Scientist: The target is a DUF1905 domain-containing protein from Micrococcales: MEALEHTFSTVLVGDMGPHRWTCAIVEGSPEILGTGKAVRVRADIDGVITLTSLLPYRGRHMLPVKQAILNEIGKTAGDTVRVTIIGA

The starting minibinder is: NNFHFDFEGMDLTDDDFRSIAGKIQNLMIENPDKKDELLKEVRKLGLAYSGDSLIADDFVDFMRDSVDKRLEELRAAQ

All structures and binding outcomes here are computed rather than measured.

If F62M and M63S were the only differences from the starting binder, would binding remain the same?

Colleague: No, predicted binding would fall sharply, so the start remains the working design. Binder F62 lies against target W21, L55, P64 and K66, and binder M63 also meets W21. The mutant has no reliable pose to inspect, but losing a ring and shrinking its neighbour probably leaves this largely hydrophobic patch poorly covered.

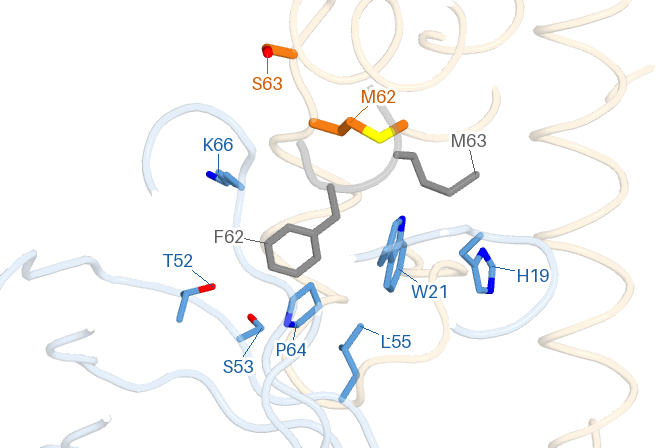
F62M and M63S laid onto the earlier pose, with old side chains gray, new ones orange and target residues, including W21 and P64, blue. Dashes in these pictures mark polar contacts in a single prediction; only those that persist from model to model count as bonds in the text.

Scientist: Do A21G and F62H make the association less stable?

Colleague: No, it is predicted to be more stable, and this becomes the working design. Binder H62 gives up target L55 but keeps W21, P64 and K66, and adds a hydrogen bond to target T52. A ring with polar atoms may suit this spot, though the two edits are not separated. Binder position 21 only grazes target H19 either way.

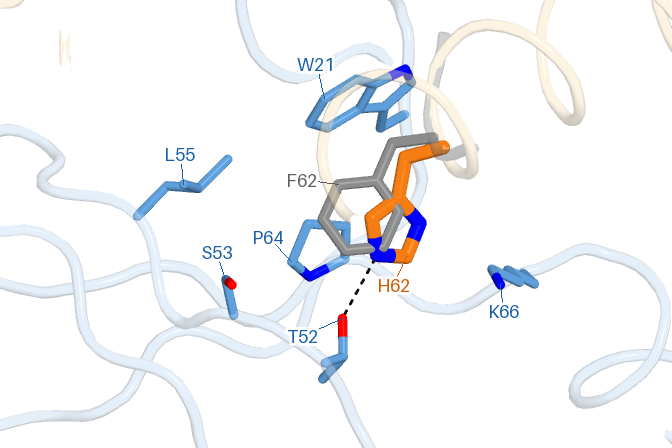
F62H among target W21, T52, L55, P64 and K66.

Scientist: Is the F59H, D61L, D65L mutant a tighter or a looser binder?

Colleague: Much looser in the prediction, so it is dropped. In the working design, binder F59 rests on target H19 and W21, binder D61 forms a salt bridge with target K66, and binder D65 hydrogen-bonds to the target Q67 backbone. The mutant cannot be placed with confidence, but leucine side chains can supply neither polar interaction.

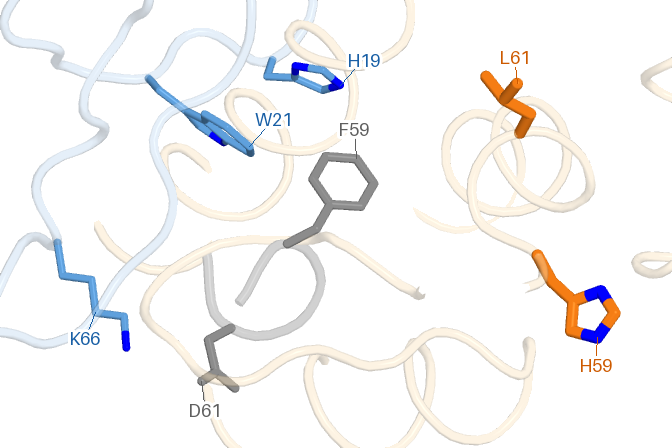
F59H and D61L laid onto the earlier pose, beside target H19, W21 and K66.

Scientist: True or false: with F17W and D65L, the binder no longer binds as well as the working design.

Colleague: True, it is predicted to bind less well. Binder F17 only brushes target H19, whereas the tryptophan reaches target W21, L55 and M62. However, binder L65 loses the bond to the target Q67 backbone, and binder H62 loses its bond to target T52. These losses may outweigh the added hydrophobic contact.

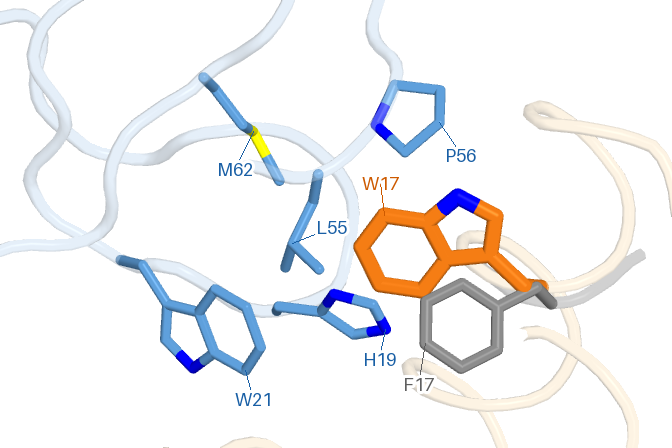
F17W near target H19, W21, L55 and M62.

Scientist: Would binding stay the same with only D14V and F17N added to the working design?

Colleague: No, it is expected to decrease. Binder position 14 loses its contact with target P56, binder N17 hardly reaches target P18, and the binder shifts. Neither new side chain appears to anchor this end of the first helix.

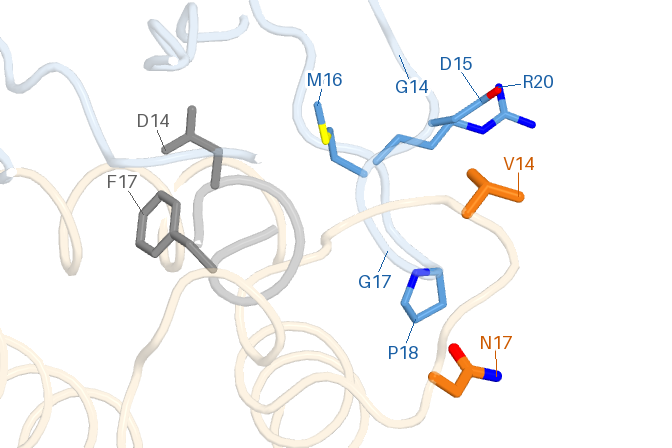
D14V and F17N near target M16, G17 and P18, with the old binder laid onto the new pose.

Scientist: Do Q25K and D58N destabilize the association?

Colleague: Yes, predicted stability drops greatly. Binder Q25 bonds to the target H19 backbone, while binder D58 forms a salt bridge with target R40 and bonds to both the backbone and side chain of target S53. The mutant's pose is uncertain. Asparagine has aspartate's shape without its charge, so the missing salt bridge is a plausible contributor.

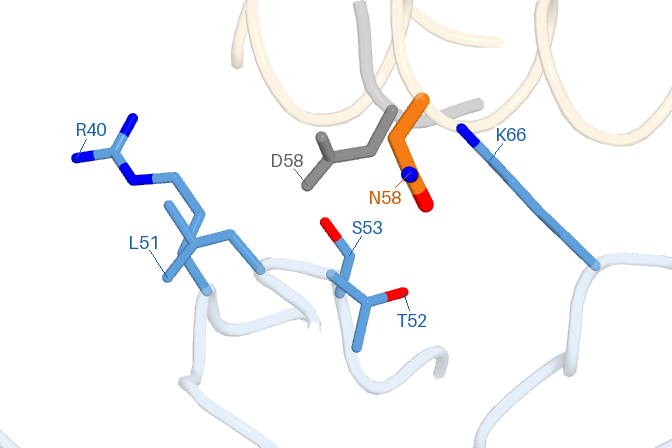
D58N beside target R40, T52 and S53.

Scientist: Does the F17I, I55W mutant bind more tightly or more loosely?

Colleague: More loosely, as modelled. Binder I55 sits against target A38, V39 and S53. Tryptophan keeps these and adds target R40, L55 and a bond to the target L54 backbone, while binder I17 makes no lasting contact. The contacts do not explain the decline.

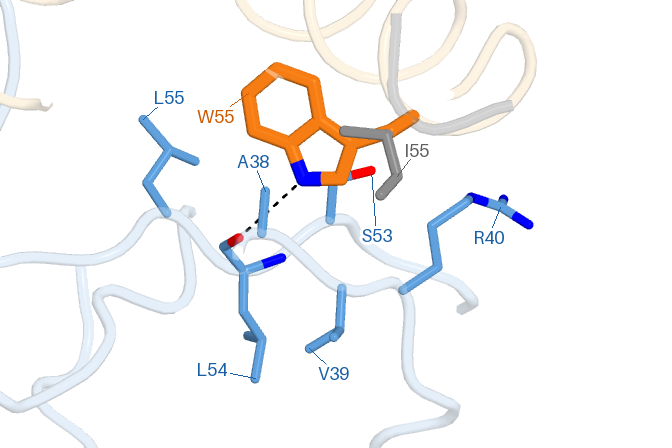
I55W against target A38, V39, R40, S53, L54 and L55.

Scientist: True or false: L54I and H62F weaken binding.

Colleague: True, according to the prediction. Binder position 54 meets target R40 with either side chain. Restoring phenylalanine at binder position 62 recovers target L55 but gives up the hydrogen bond to target T52, again suggesting that the polar ring fits better.

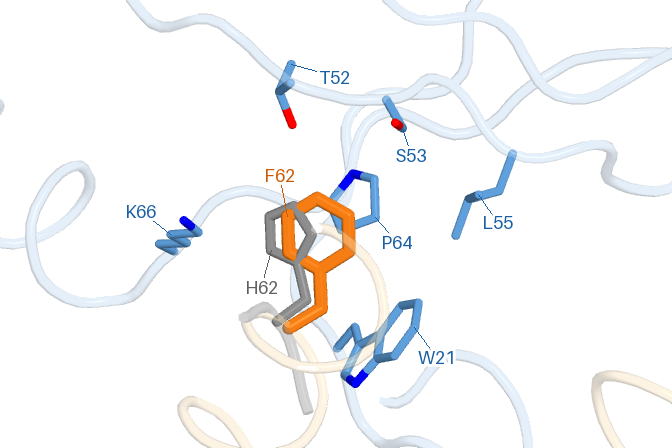
H62F among target W21, T52, L55 and P64.

Scientist: If R18Y, L47K and Y49W were the only differences, would binding be unchanged?

Colleague: No, predicted binding would increase, and all three join the working design. Binder Y18 keeps the arginine's contacts with target H19 and Y57 and its bond to the target P56 backbone, and now also lies against target P18, P56 and M62. Binder W49 extends beyond target P56 to A38 and L55. Broad rings seem to suit this surface of prolines and other hydrophobic groups, though no edit earns the credit alone. Binder position 47 has no persistent target contact before or after.

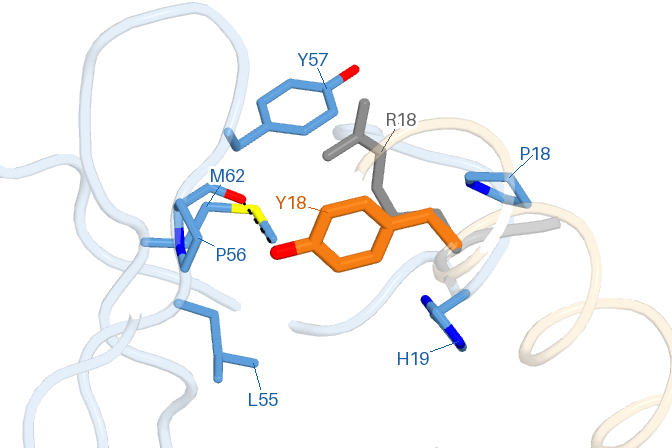
R18Y among target P18, H19, P56, Y57 and M62.

Scientist: Do Y18F, I55A and D65A make the complex less stable?

Colleague: Yes, far less stable by prediction. Lacking the hydroxyl, binder F18 loses the target P56 backbone bond and lies toward target M16, G17 and W21. Binder A55 scarcely reaches target A38 and S53, and binder A65 lets go of target K66 and Q67. Trimming three contact points at once probably compounds the cost.

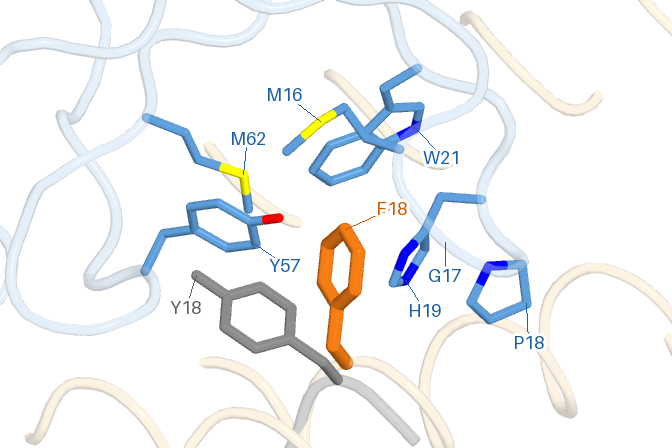
Y18F near target M16, G17, H19, W21 and M62.

Scientist: Is the Y18N, K69H mutant tighter or looser than the working design?

Colleague: Its computed binding is looser. Binder N18 retains only target H19 from the tyrosine's broad footprint. Binder H69 gains a hydrogen bond to target Q67, which apparently cannot make up for the missing ring.

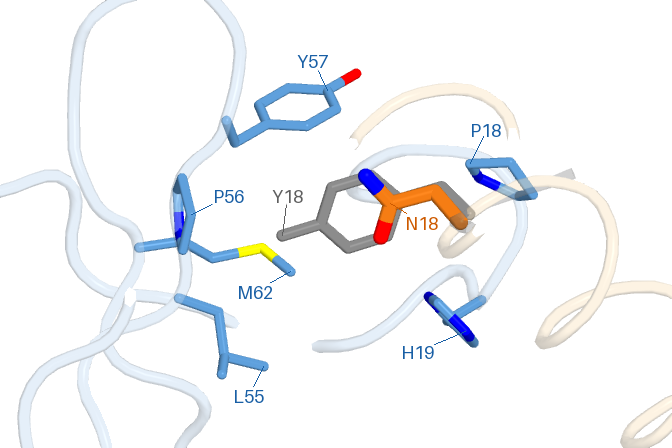
Y18N beside target H19, P56 and Y57.

Scientist: True or false: with D14F, Y18I and H62D, the binder holds the target less well.

Colleague: True, and the predicted loss is large. The binder moves, and its F14 meets target M16, Y57, R58 and M62. But binder I18 touches only target G17, and binder D62 bonds to target W21 while losing T52, P64 and K66. The new ring seems a poor exchange for the two removed.

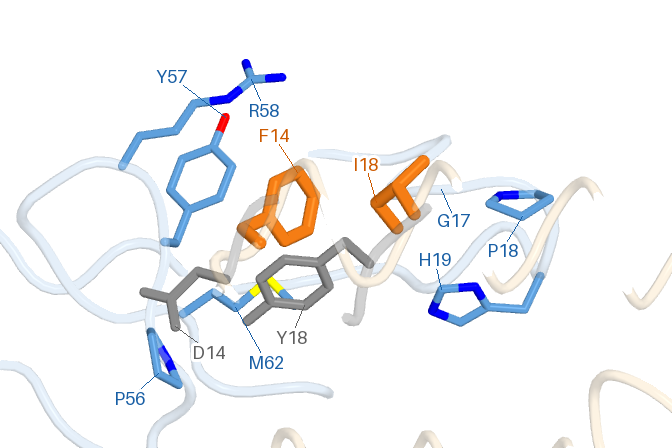
Y18I and D14F near target G17, Y57, R58 and M62.

Scientist: Would D15Y, Y18S and Q25H leave binding where it is?

Colleague: No, predicted binding would decline. Binder Y15 finds no regular partner, and binder S18 merely skims target H19, probably being too short to span the tyrosine's site. Binder H25 still touches target H19 but lacks the glutamine's bonds to that residue's backbone and to target W21.

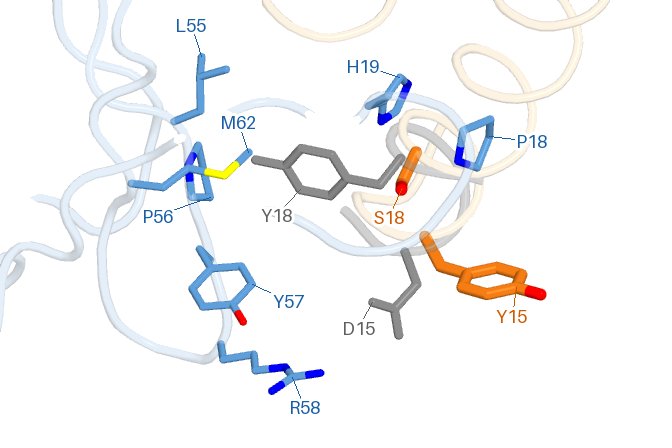
Y18S and D15Y with target H19, P56, Y57 and R58.

Scientist: Do H62L and M63F lower the stability of the association?

Colleague: Yes, modelled stability is lower. Binder L62 keeps target W21 and P64 but loses K66 and the T52 hydrogen bond. Binder F63 meets target H19 and W21, just as methionine does. Hydrophobic bulk alone seems not to replace the histidine.

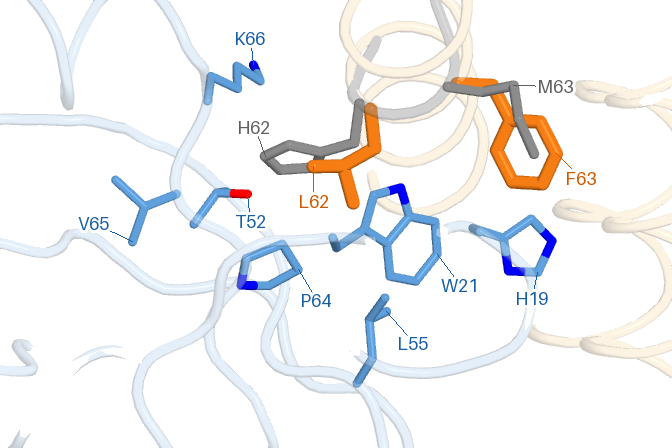
H62L and M63F beside target H19, W21, T52 and P64.

Scientist: Is the S19E, Q25R mutant a tighter or a looser binder?

Colleague: Tighter in the prediction, so both edits enter the working design. Binder R25 keeps the bond to the target H19 backbone, loses the one to target W21, and lies against target R20 despite their like charges. Binder E19 has no sustained target contact. Nearby, binder F17 settles against target H19, and a backbone bond to that histidine now comes from binder Y18 instead of G22. The first helix may sit better, but these mixed changes offer only a partial explanation.

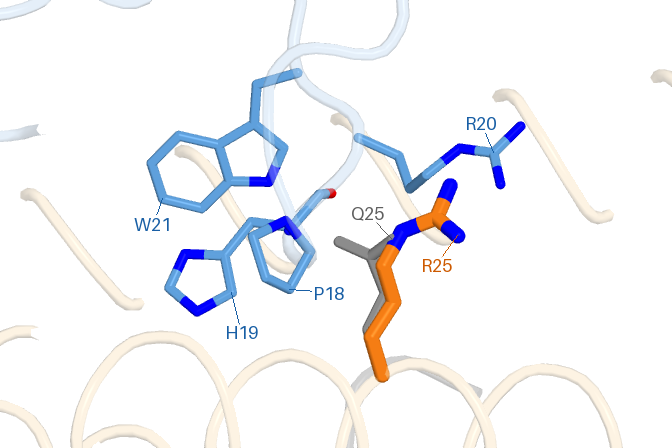
Q25R beside target H19, R20 and W21.

Scientist: True or false: G21Y and K69Q leave binding weaker than in the working design.

Colleague: True, it is expected to be weaker. Binder Y21 reaches target H19 and W21, but binder F17 loses target H19, and binder Y18 loses target P18 and its own backbone bond to H19. The ring may displace neighbours that glycine leaves room for. Binder Q69 still touches target Q67.

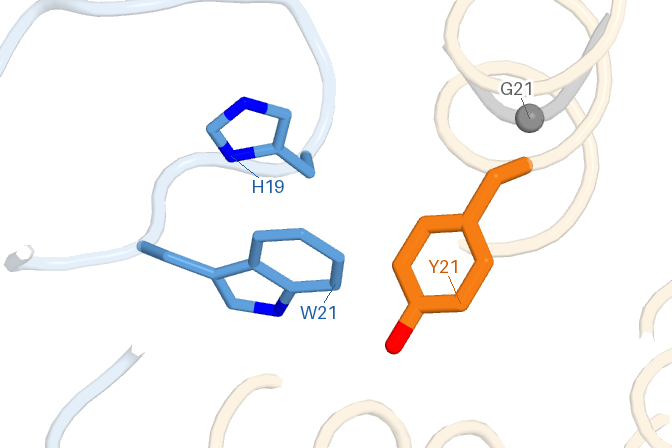
G21Y against target H19 and W21.

Scientist: With F17D, Y18R and L54E as the only edits, would binding remain the same?

Colleague: No, computed binding would drop steeply. Binder E54 gains a salt bridge with target R40, but the binder shifts, its positions 17 and 18 lose their hold, and its R25 leaves target H19 and R20. A new charge pair apparently cannot offset those losses along the first helix.

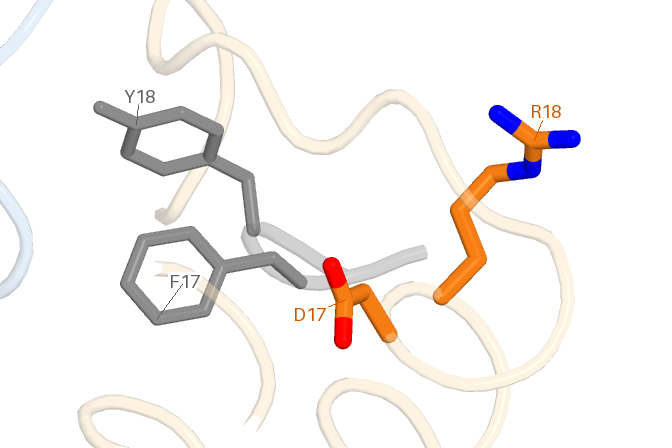
Y18R and F17D, with the old binder laid onto the new pose and no target residue close enough to draw.

Scientist: Do Y18K, W49F and L54E make the association less stable?

Colleague: Yes, it is predicted to be much less stable. Binder K18 keeps target P18 and Y57 but loses P56 and M62, and brings a positive charge near target R58. Binder F49 reaches only target P56, and binder E54 forms no salt bridge with target R40 here. Reduced coverage and charge repulsion may both contribute.

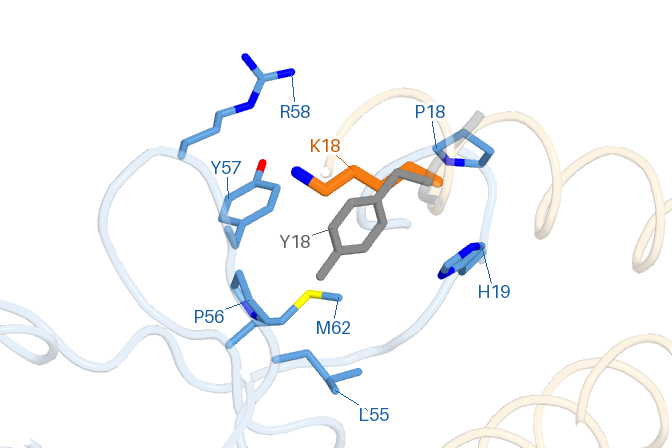
Y18K near target P18, P56, Y57 and R58.

Scientist: Is the F17E, D58T mutant tighter or looser?

Colleague: Far looser, as modelled, so the working design stands. Binder T58 keeps a hydrogen bond to target S53 but loses that residue's backbone and the salt bridge with target R40. Binder E17 leaves target H19, the pose changes, and binder Y18 loses its bond to the target P56 backbone. As with asparagine, a neutral residue seems unable to stand in for binder D58, though neither substitution appears alone.

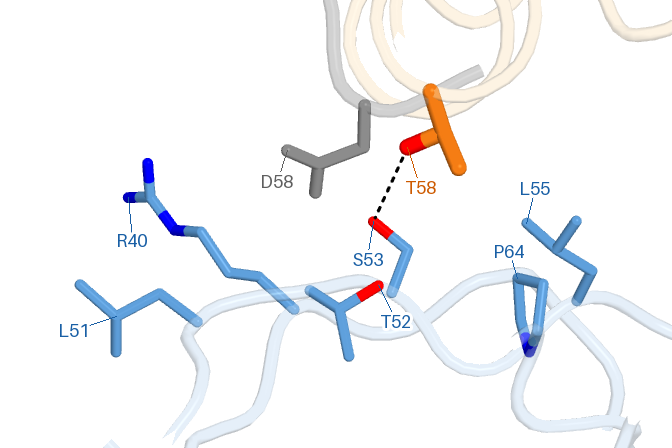
D58T beside target R40, T52 and S53.

Scientist: Which design is best overall?

Colleague: The one carrying R18Y, S19E, A21G, Q25R, L47K, Y49W and F62H. It is predicted to bind far better than the start, with a confidently modelled interface: NNFHFDFEGMDLTDDDFYEIGGKIRNLMIENPDKKDELLKEVRKLGKAWSGDSLIADDFVDHMRDSVDKRLEELRAAQ

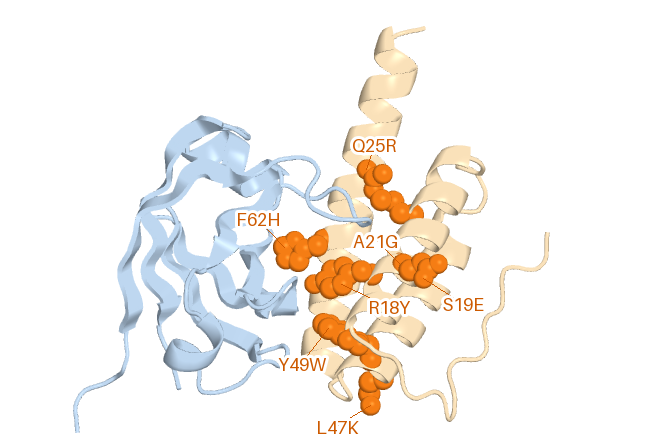
The whole final complex, with the target pale blue, the binder pale orange and side chains that differ from the start as orange spheres.

Scientist: What does this target want from a binder?

Colleague: The predictions favor broad aromatic side chains around target P56. At binder position 18 that means tyrosine, which covers target P18, H19, Y57 and M62 and bonds to the P56 backbone. At binder position 49 it means tryptophan, which also reaches target A38 and L55. Around target H19, the favored binder combination is F17, a small residue at 21, and R25 bonding to the target backbone.

On the third helix, they favor acids with specific partners: binder D58 with target R40 and S53, binder D61 with target K66, and binder D65 with the target Q67 backbone. Binder H62 offers both a ring for target W21 and a hydrogen bond for target T52. Hydrophobic residues complete the face, with binder I55 against target A38 and S53, and binder F59 and M63 against target H19 and W21.

Scientist: And what should a design avoid?

Colleague: The predictions disfavor mutants that neutralize those acids, replace binder Y18 or H62, put a bulky ring at binder position 21, or make binder position 55 much larger or smaller. Since the edits come in groups, each preference is an inference. Added contacts tend not to help predicted binding when they cost the existing hydrogen bonds and aromatic packing.